Scientist: The target surface in question is a strand and its neighbouring loops on a methyltransferase domain-containing protein from Gammaproteobacteria. A nanobody covers it.

The target is MSSFSIAWLDLREGSDFAARDKTLVTQALNWLGQATDRVSPDRIIVDLGAGTGSTLRALSKLGANNIVWRLVDLDEKLLDEALRRHGKNCLIEDYQADLTIIEELPLTGAHIVSASALFDLASSTFIDALVARLDARKTAVYAALNYDGTTTWSPAHPLDEKVLTAFNQDQHRDKGFGPALGPDCTGYLQKALENNGYAVTIQPSPWQLAAKDHAMLTELINGIAAAVSEGYGLTAQALEDWKNFRIANVAEGNCTVGHWDLLALPR

The starting nanobody is EVQLVESGGGLVQAGESLRLSCAASGSSSKIYLWGWYRQPPGKQREGVAAIGRQGGTEYAESVKGRFAISKANAKNTVYLQMNSLRPEDTAVYYCKVNTYTGEYWGQGTQVTVSS

Structure prediction before any mutation:
């Protein structure tokens, strides 16, 4: 199920924050301030797949205050860590829940439903069911860091395109939500929300990884290599050569991984 | 299913203090959030203070520095310490809790601050 380690989540958080589009966060927080009473606890954000609270941290850095955070995750250990880190300074309701059981999500009264790095793991069925539960007159949606299917390296390697194609095919595997939309998730989510009456804005949010990100680059390279190791027309030797080339170049190279951020506001 | 009983209201003079209590009973549902709200005469109910499971708090701007929310988990009780009371703090004060099964409200307790 969810097997993300706290170490990996912490490793990626700086790059996630740097990539996250700040104008959409500003718009979401401005809308929230206009749509709610001024006094806590009336400002409710439900964060789906909250992990250790990285979305809470990102929005707080960008000015979010007077928020009741409903942190939802299947993994109780991640929620316990979020509560340990933030429960003395923030209002947190920690909901251990299976996200695929939509009727059990604590969406009632929510002003914003947020998710970071979630929807590329989701099926069209999950998105349809989630959007059907939302009140488009009252609840905004903020979905950040949704993989867009692009990964660009410098220096280039002859296998980069073949590895990317294989990786993108792998991103459609069932990751616990049914067959995943992977790189197609933002377009599907946008259409579903617009059909439900939302005004949707989308902005790029790429990771831009360089030498200072060597630990994250190493984990990314290893993860891609593992994901495409079988069934995608790459020999073990070719993949090992690609992997060794990428590792050898983390000190002076760079990698851009494309993502989209999406904000859906009630009309 | 959760029952809330407020106490501690009354008539005081400006500058004095009161301590409100709210005891929760009934359901075994986990309480995520305790809140105090108030309804001044002729006005809408407004939030005053809230406290979470691990002690995180929020306050309305008008009461920051004067009011303090706290809880005693073993007693399922939340408190509101109200210091330096002003006539504009006059209101019916309500306790609220959020649980897995929903939100629950107390009956209210009157606080009147004379000048």
């Amino acid at each position: 199920m969810s097997s993300f380690s706290i170490a990996w989540l912490d490793l990626r958080e700086g790059s996630d924050f740097a990539a996250r589009d700040k104008t959409l966060v500003t718009q979401a927080l401005n809308w929230l301030g206009q749509a709610t009473d001024r006094v806590s606890p009336d400002r409710i954000i439900v964060d789906l797949g909250a992990g250790t609270g990285s979305t809470l941290r990102a929005l707080s850095k960008l000015g979010a205050n007077n928020i009741v955070w409903r942190l939802v995750d299947l993994d109780e250990k991640l929620l316990d860590e979020a509560l340990r880190r933030h429960g003395k300074n923030c209002l947190i309701e920690d909901y251990q829940a299976d996200l695929t059981i939509i009727e059990e999500l604590p969406l009632t009264g929510a002003h914003i439903v947020s998710a970071s790095a979630l929807f590329d793991l989701a099926s069209s069925t999950f998105i349809d069911a989630l959007v059907a539960r939302l009140d488009a007159r009252k609840t905004a949606v903020y979905a950040a860091l949704n993989y867009d299917g692009t990964t660009t390296w410098s220096p280039a390697h002859p296998l980069d395109e073949k590895v990317l194609t294989a990786f993108n095919q792998d991103q459609h595997r069932d990751k616990g939500f049914g067959p995943a939309l992977g790189p197609d998730c933002t377009g599907y989510l946008q259409k579903a929300l617009e059909n439900n009456g939302y005004a949707v804005t989308i902005q790029p949010s790429p990771w831009q990884l360089a030498a200072k990100d060597h630990a994250m680059l190493t984990e990314l390279i290893n993860g891609i290599a593992a994901a495409v190791s079988e069934g995608y027309g790459l020999t073990a030797q070719a993949l090992e050569d690609w992997k060794n080339f990428r590792i050898a170049n983390v000190a002076e190279g760079n990698c851009t991984v494309g993502h989209w951020d999406l904000l859906a506001l009630p009309r | 299913e959760v029952q809330l009983v407020e106490s501690g209201g009354g008539l005081v003079q400006a500058g004095e203090s009161l301590r409100l209590s709210c005891a929760a009973s009934g359901s075994s549902s986990k309480i995520y959030l305790w809140g105090w709200y108030r309804q001044p005469p002729g006005k809408q109910r407004e939030g005053v203070a809230a406290i979470g499971r691990q002690g995180g708090t929020e306050y309305a701007e008008s009461v920051k520095g004067r009011f303090a929310i706290s809880k005693a988990n073993a007693k399922n009780t939340v408190y509101l310490q109200m210091n330096s009371l002003r006539p504009e703090d006059t209101a019916v004060y309500y306790c609220k809790v959020n649980t897995y099964t929903g939100e629950y409200w107390g009956q209210g307790t009157q606080v009147t601050v004379s000048s």

Colleague: All structures and binding changes here are computed, not measured. Numbering is sequential along each chain, not by an antibody scheme. Each mutation goes into the template, the best nanobody so far.

Scientist: With phenylalanine in place of Leu33, in CDR1, is the mutant a stronger or weaker binder than the template?

Colleague: A weaker one, by prediction. Leucine rests against the target's Val68 and Leu91, a hydrophobic patch. The mutant has no reliable pose, so I can only infer that a bulkier, rigid ring fits there poorly.

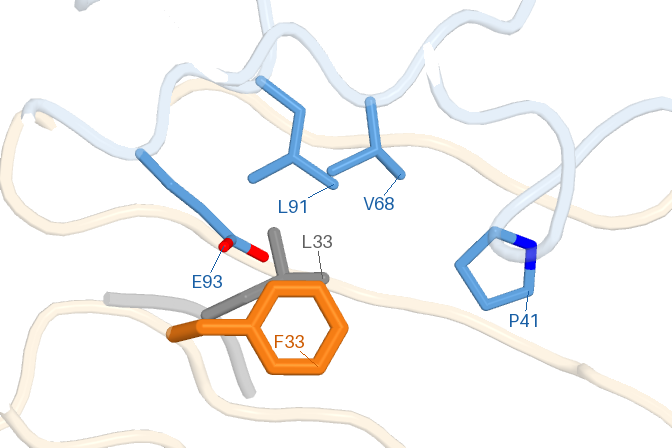
Phenylalanine (orange) in place of Leu33 (gray), with target residues including Val68 and Leu91 in blue. Each close-up shows one of several predicted models, with close polar atoms joined by dashes; a bond that most other predictions lack is treated as absent in the text.

Scientist: What is glutamine in place of Gly56, in CDR2, likely to do to binding?

Colleague: Likely diminish it greatly. Glycine makes a backbone-to-backbone hydrogen bond with the target's Gly87. The mutant cannot be placed with confidence, but a long side chain may crowd such a close approach.

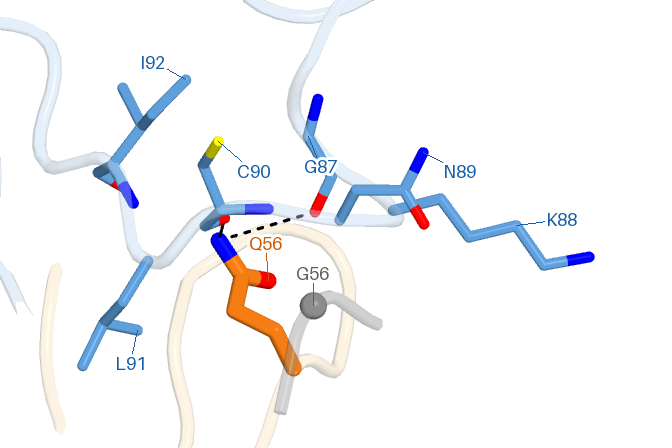
Glutamine in place of Gly56, with target residues Gly87 through Ile92.

Scientist: Does binding get worse or better with serine in place of Gln54, also in CDR2?

Colleague: Worse, the predictions say. Glutamine lies against the target's Leu83 and Gly87. Serine may be too short to reach them, though the mutant's pose is uncertain.

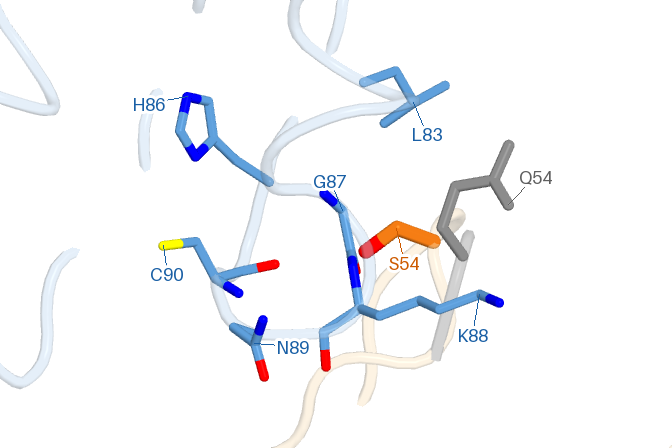
Serine in place of Gln54, laid onto the template's pose, near target Leu83 and Gly87.

Scientist: With glutamine in place of Glu58, in CDR2, does the mutant bind more tightly or more loosely?

Colleague: Far more tightly, as modelled, and it becomes the template. Glutamate packs against the target's Leu91. Glutamine keeps that contact, adds the target's Asn66 and hydrogen-bonds to the backbone of its Ile67. The amide can donate a hydrogen bond, which a carboxylate cannot, and that plausibly explains the gain.

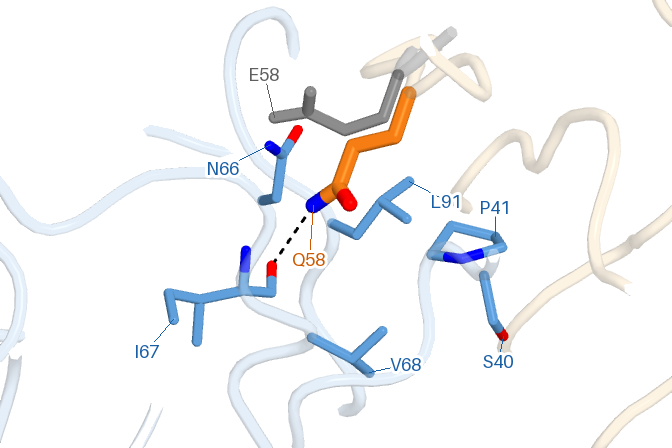
Glutamine in place of Glu58, near target Asn66, Ile67 and Leu91.

Scientist: Is alanine in place of Gly56 bad news for binding?

Colleague: No, it is predicted to be good news, and we carry it forward. Where glycine offers only its backbone to the target's Gly87, alanine nestles against the target's Lys88, Asn89 and Cys90. There seems to be room for a methyl group, though not for glutamine.

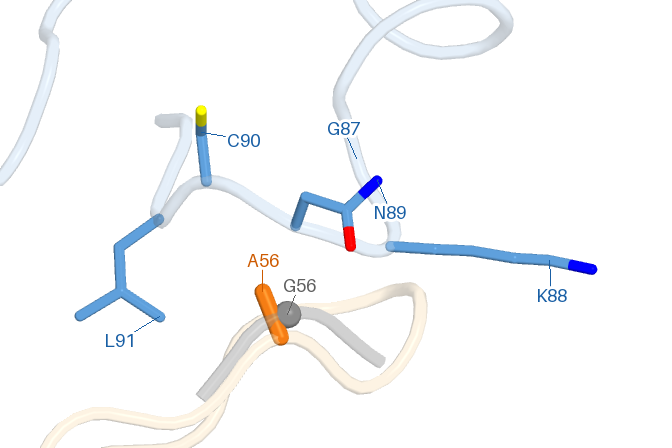
Alanine in place of Gly56, with target residues Gly87 through Leu91.

Scientist: Tell me whether isoleucine in place of Thr99, in CDR3, affects binding.

Colleague: It doesn't appear to in the predictions, so threonine stays. Both residues only graze the target's Tyr95, which presumably leaves a more hydrophobic side chain little to bury.

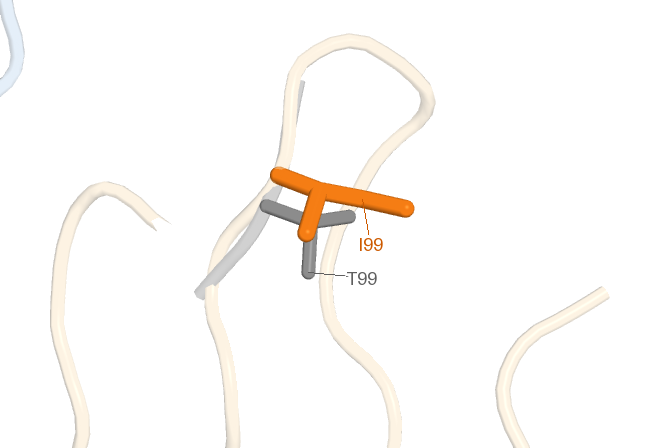
Isoleucine in place of Thr99, with no target residue near enough to draw.

Scientist: Does alanine in place of Gly52, in CDR2, make a stronger or weaker binder?

Colleague: A weaker one is predicted, so we keep glycine. It hardly reaches the target's Leu91, whereas alanine packs against it. That added contact doesn't explain the loss. Perhaps the loop needs glycine's backbone freedom.

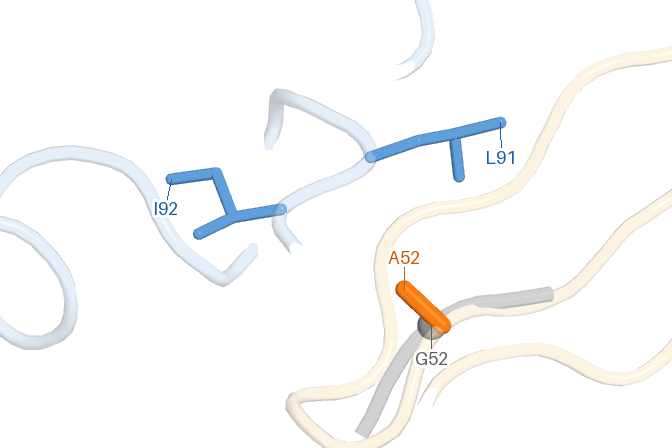
Alanine in place of Gly52, beside target Leu91 and Ile92.

Scientist: What is threonine in place of Asn98, in CDR3, likely to do?

Colleague: Likely nothing to speak of, and the template stands. Asparagine hydrogen-bonds to the target's Glu93, while threonine simply rests against it. Either that bond contributes little or the packing compensates.

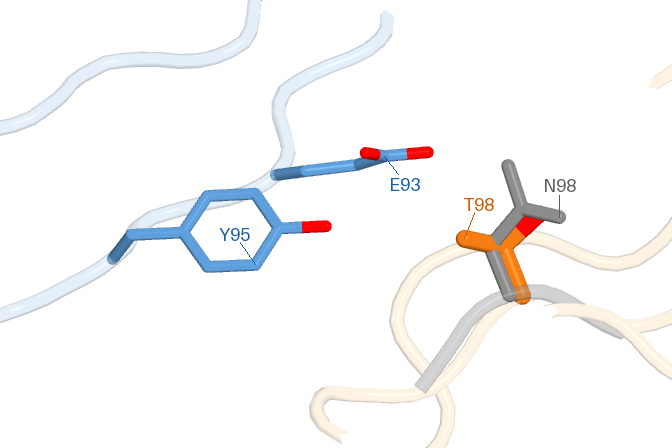
Threonine in place of Asn98, with target Glu93 and Tyr95.

Scientist: Is binding worse or better with valine in place of Tyr100, in CDR3?

Colleague: Most likely neither, so valine is not adopted. Tyrosine packs against the target's Tyr95, and valine only brushes it. The contact between the two rings therefore seems dispensable.

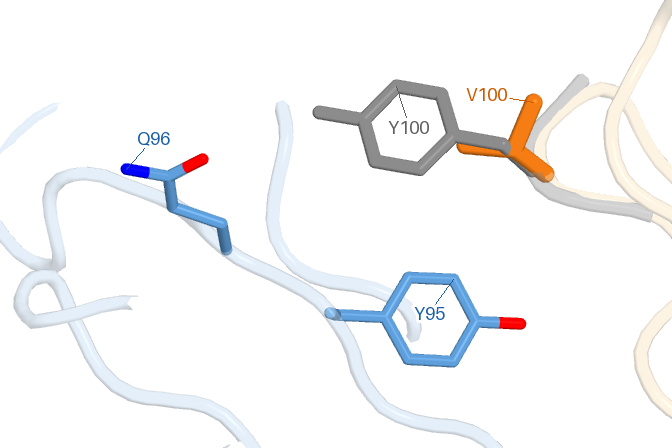
Valine in place of Tyr100, with target Tyr95 and Gln96.

Scientist: With leucine in place of Gln58, is binding tighter or looser?

Colleague: Looser, as computed, so glutamine stays. Leucine still contacts the target's Asn66 and Leu91 and adds its Pro41, but the hydrogen bond to the target's Ile67 backbone is gone. Glutamate lacks that bond too, which suggests that this position needs a donor more than extra hydrophobic contact.

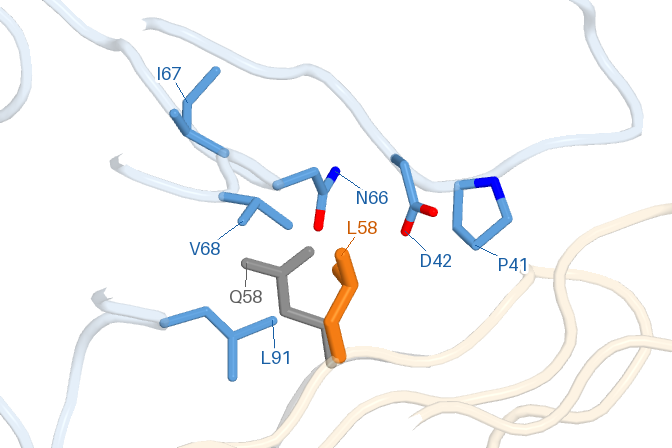
Leucine in place of Gln58, near target Pro41, Asn66, Ile67 and Leu91.

Scientist: Is arginine in place of Tyr100 bad news?

Colleague: No, the predicted binding improves, and this mutant becomes the template. Arginine lies along the target's Tyr95, as tyrosine does, and also hydrogen-bonds to the backbone of the target's Gln96. A long, flexible side chain tipped with donors apparently gains a hold that tyrosine and valine miss.

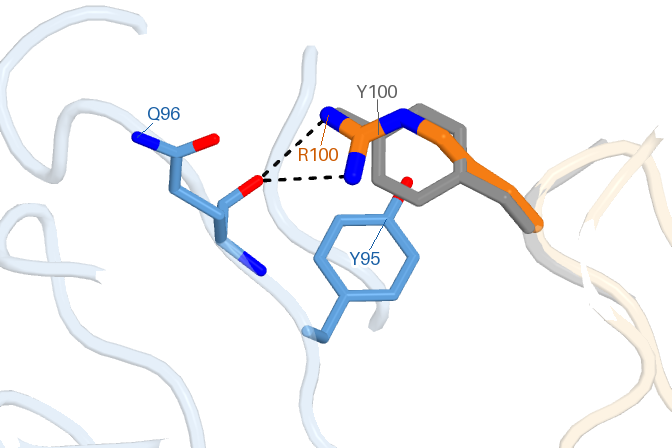
Arginine in place of Tyr100, with target Tyr95 and Gln96.

Scientist: Tell me whether arginine in place of Gln54 affects binding.

Colleague: Not appreciably, as modelled, so glutamine remains. In the current template it touches the target's Leu83, Gly87 and Lys88, and arginine does the same. Taken with the serine result, this suggests that reach matters more than charge.

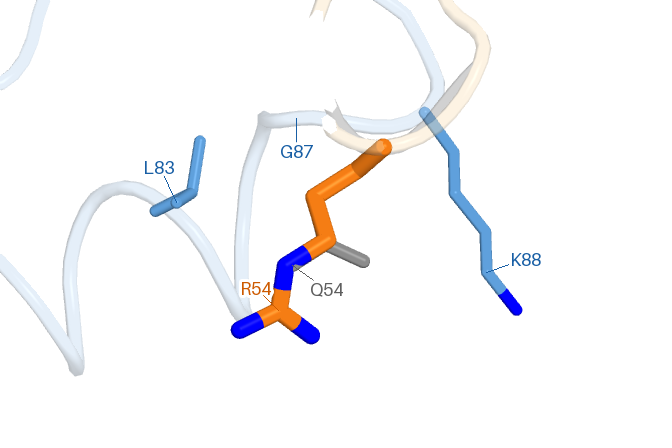
Arginine in place of Gln54, with target Leu83, Gly87 and Lys88.

Scientist: With phenylalanine in place of Tyr32, in CDR1, is the binder stronger or weaker?

Colleague: Neither; it is expected to bind equivalently, and tyrosine stays. Both rings cover the target's Glu93, Asp94 and Tyr95, so the hydroxyl looks unnecessary. The binder's Arg100 also picks up a backbone hydrogen bond with the target's Tyr95, without evident benefit.

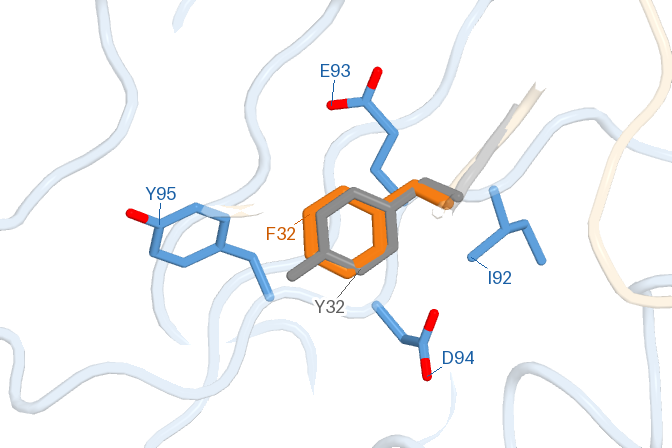
Phenylalanine in place of Tyr32, with target residues Ile92 through Tyr95.

Scientist: What is lysine in place of Arg100 likely to do?

Colleague: Likely very little, so arginine stays. Lysine preserves both the packing on the target's Tyr95 and the hydrogen bond to its Gln96 backbone, so either long, basic side chain seems to serve. Elsewhere, the binder's Ala56 gains a contact with the target's Leu91.

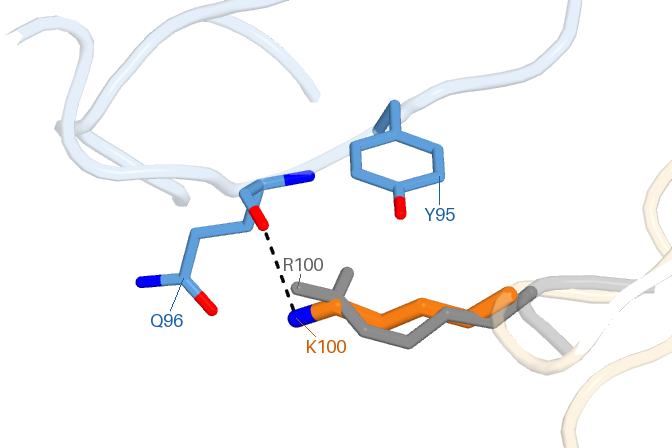
Lysine in place of Arg100, with target Tyr95 and Gln96.

Scientist: Which design comes out best overall?

Colleague: The one carrying Ala56, Gln58 and Arg100. It is predicted to bind far better than the starting nanobody, and its interface is modelled with confidence.

Its sequence is EVQLVESGGGLVQAGESLRLSCAASGSSSKIYLWGWYRQPPGKQREGVAAIGRQGATQYAESVKGRFAISKANAKNTVYLQMNSLRPEDTAVYYCKVNTRTGEYWGQGTQVTVSS

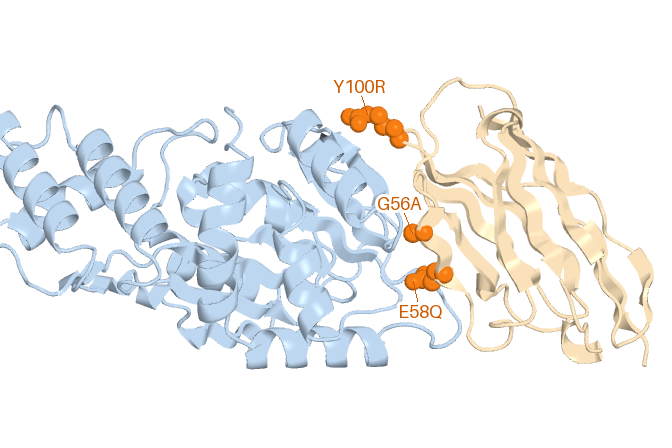
The whole final complex, with the target pale blue, the binder pale orange and the changed side chains as orange spheres.

Scientist: So what does this target want from a binder?

Colleague: The predictions favor side chains that donate hydrogen bonds to its backbone: glutamine at binder position 58 for Ile67, and arginine or lysine at 100 for Gln96. They favor alanine at 56, which in the final model packs against the target's loop while retaining the backbone bond to Gly87. They also favor leucine at 33 on the hydrophobic patch, glycine at 52 and a long side chain at 54. Either aromatic ring tried at 32 serves, and 98 and 99 tolerate the changes tried.

In the final model, the binder's Lys30 and Arg53 form salt bridges with the target's Asp94, while the binder's Lys96 and Tyr37 engage the target's Asp42, although no mutant tests these contacts. The predictions argue against extra bulk at binder positions 33 and 52, a long side chain at 56, a short one at 54, and glutamate or leucine at 58.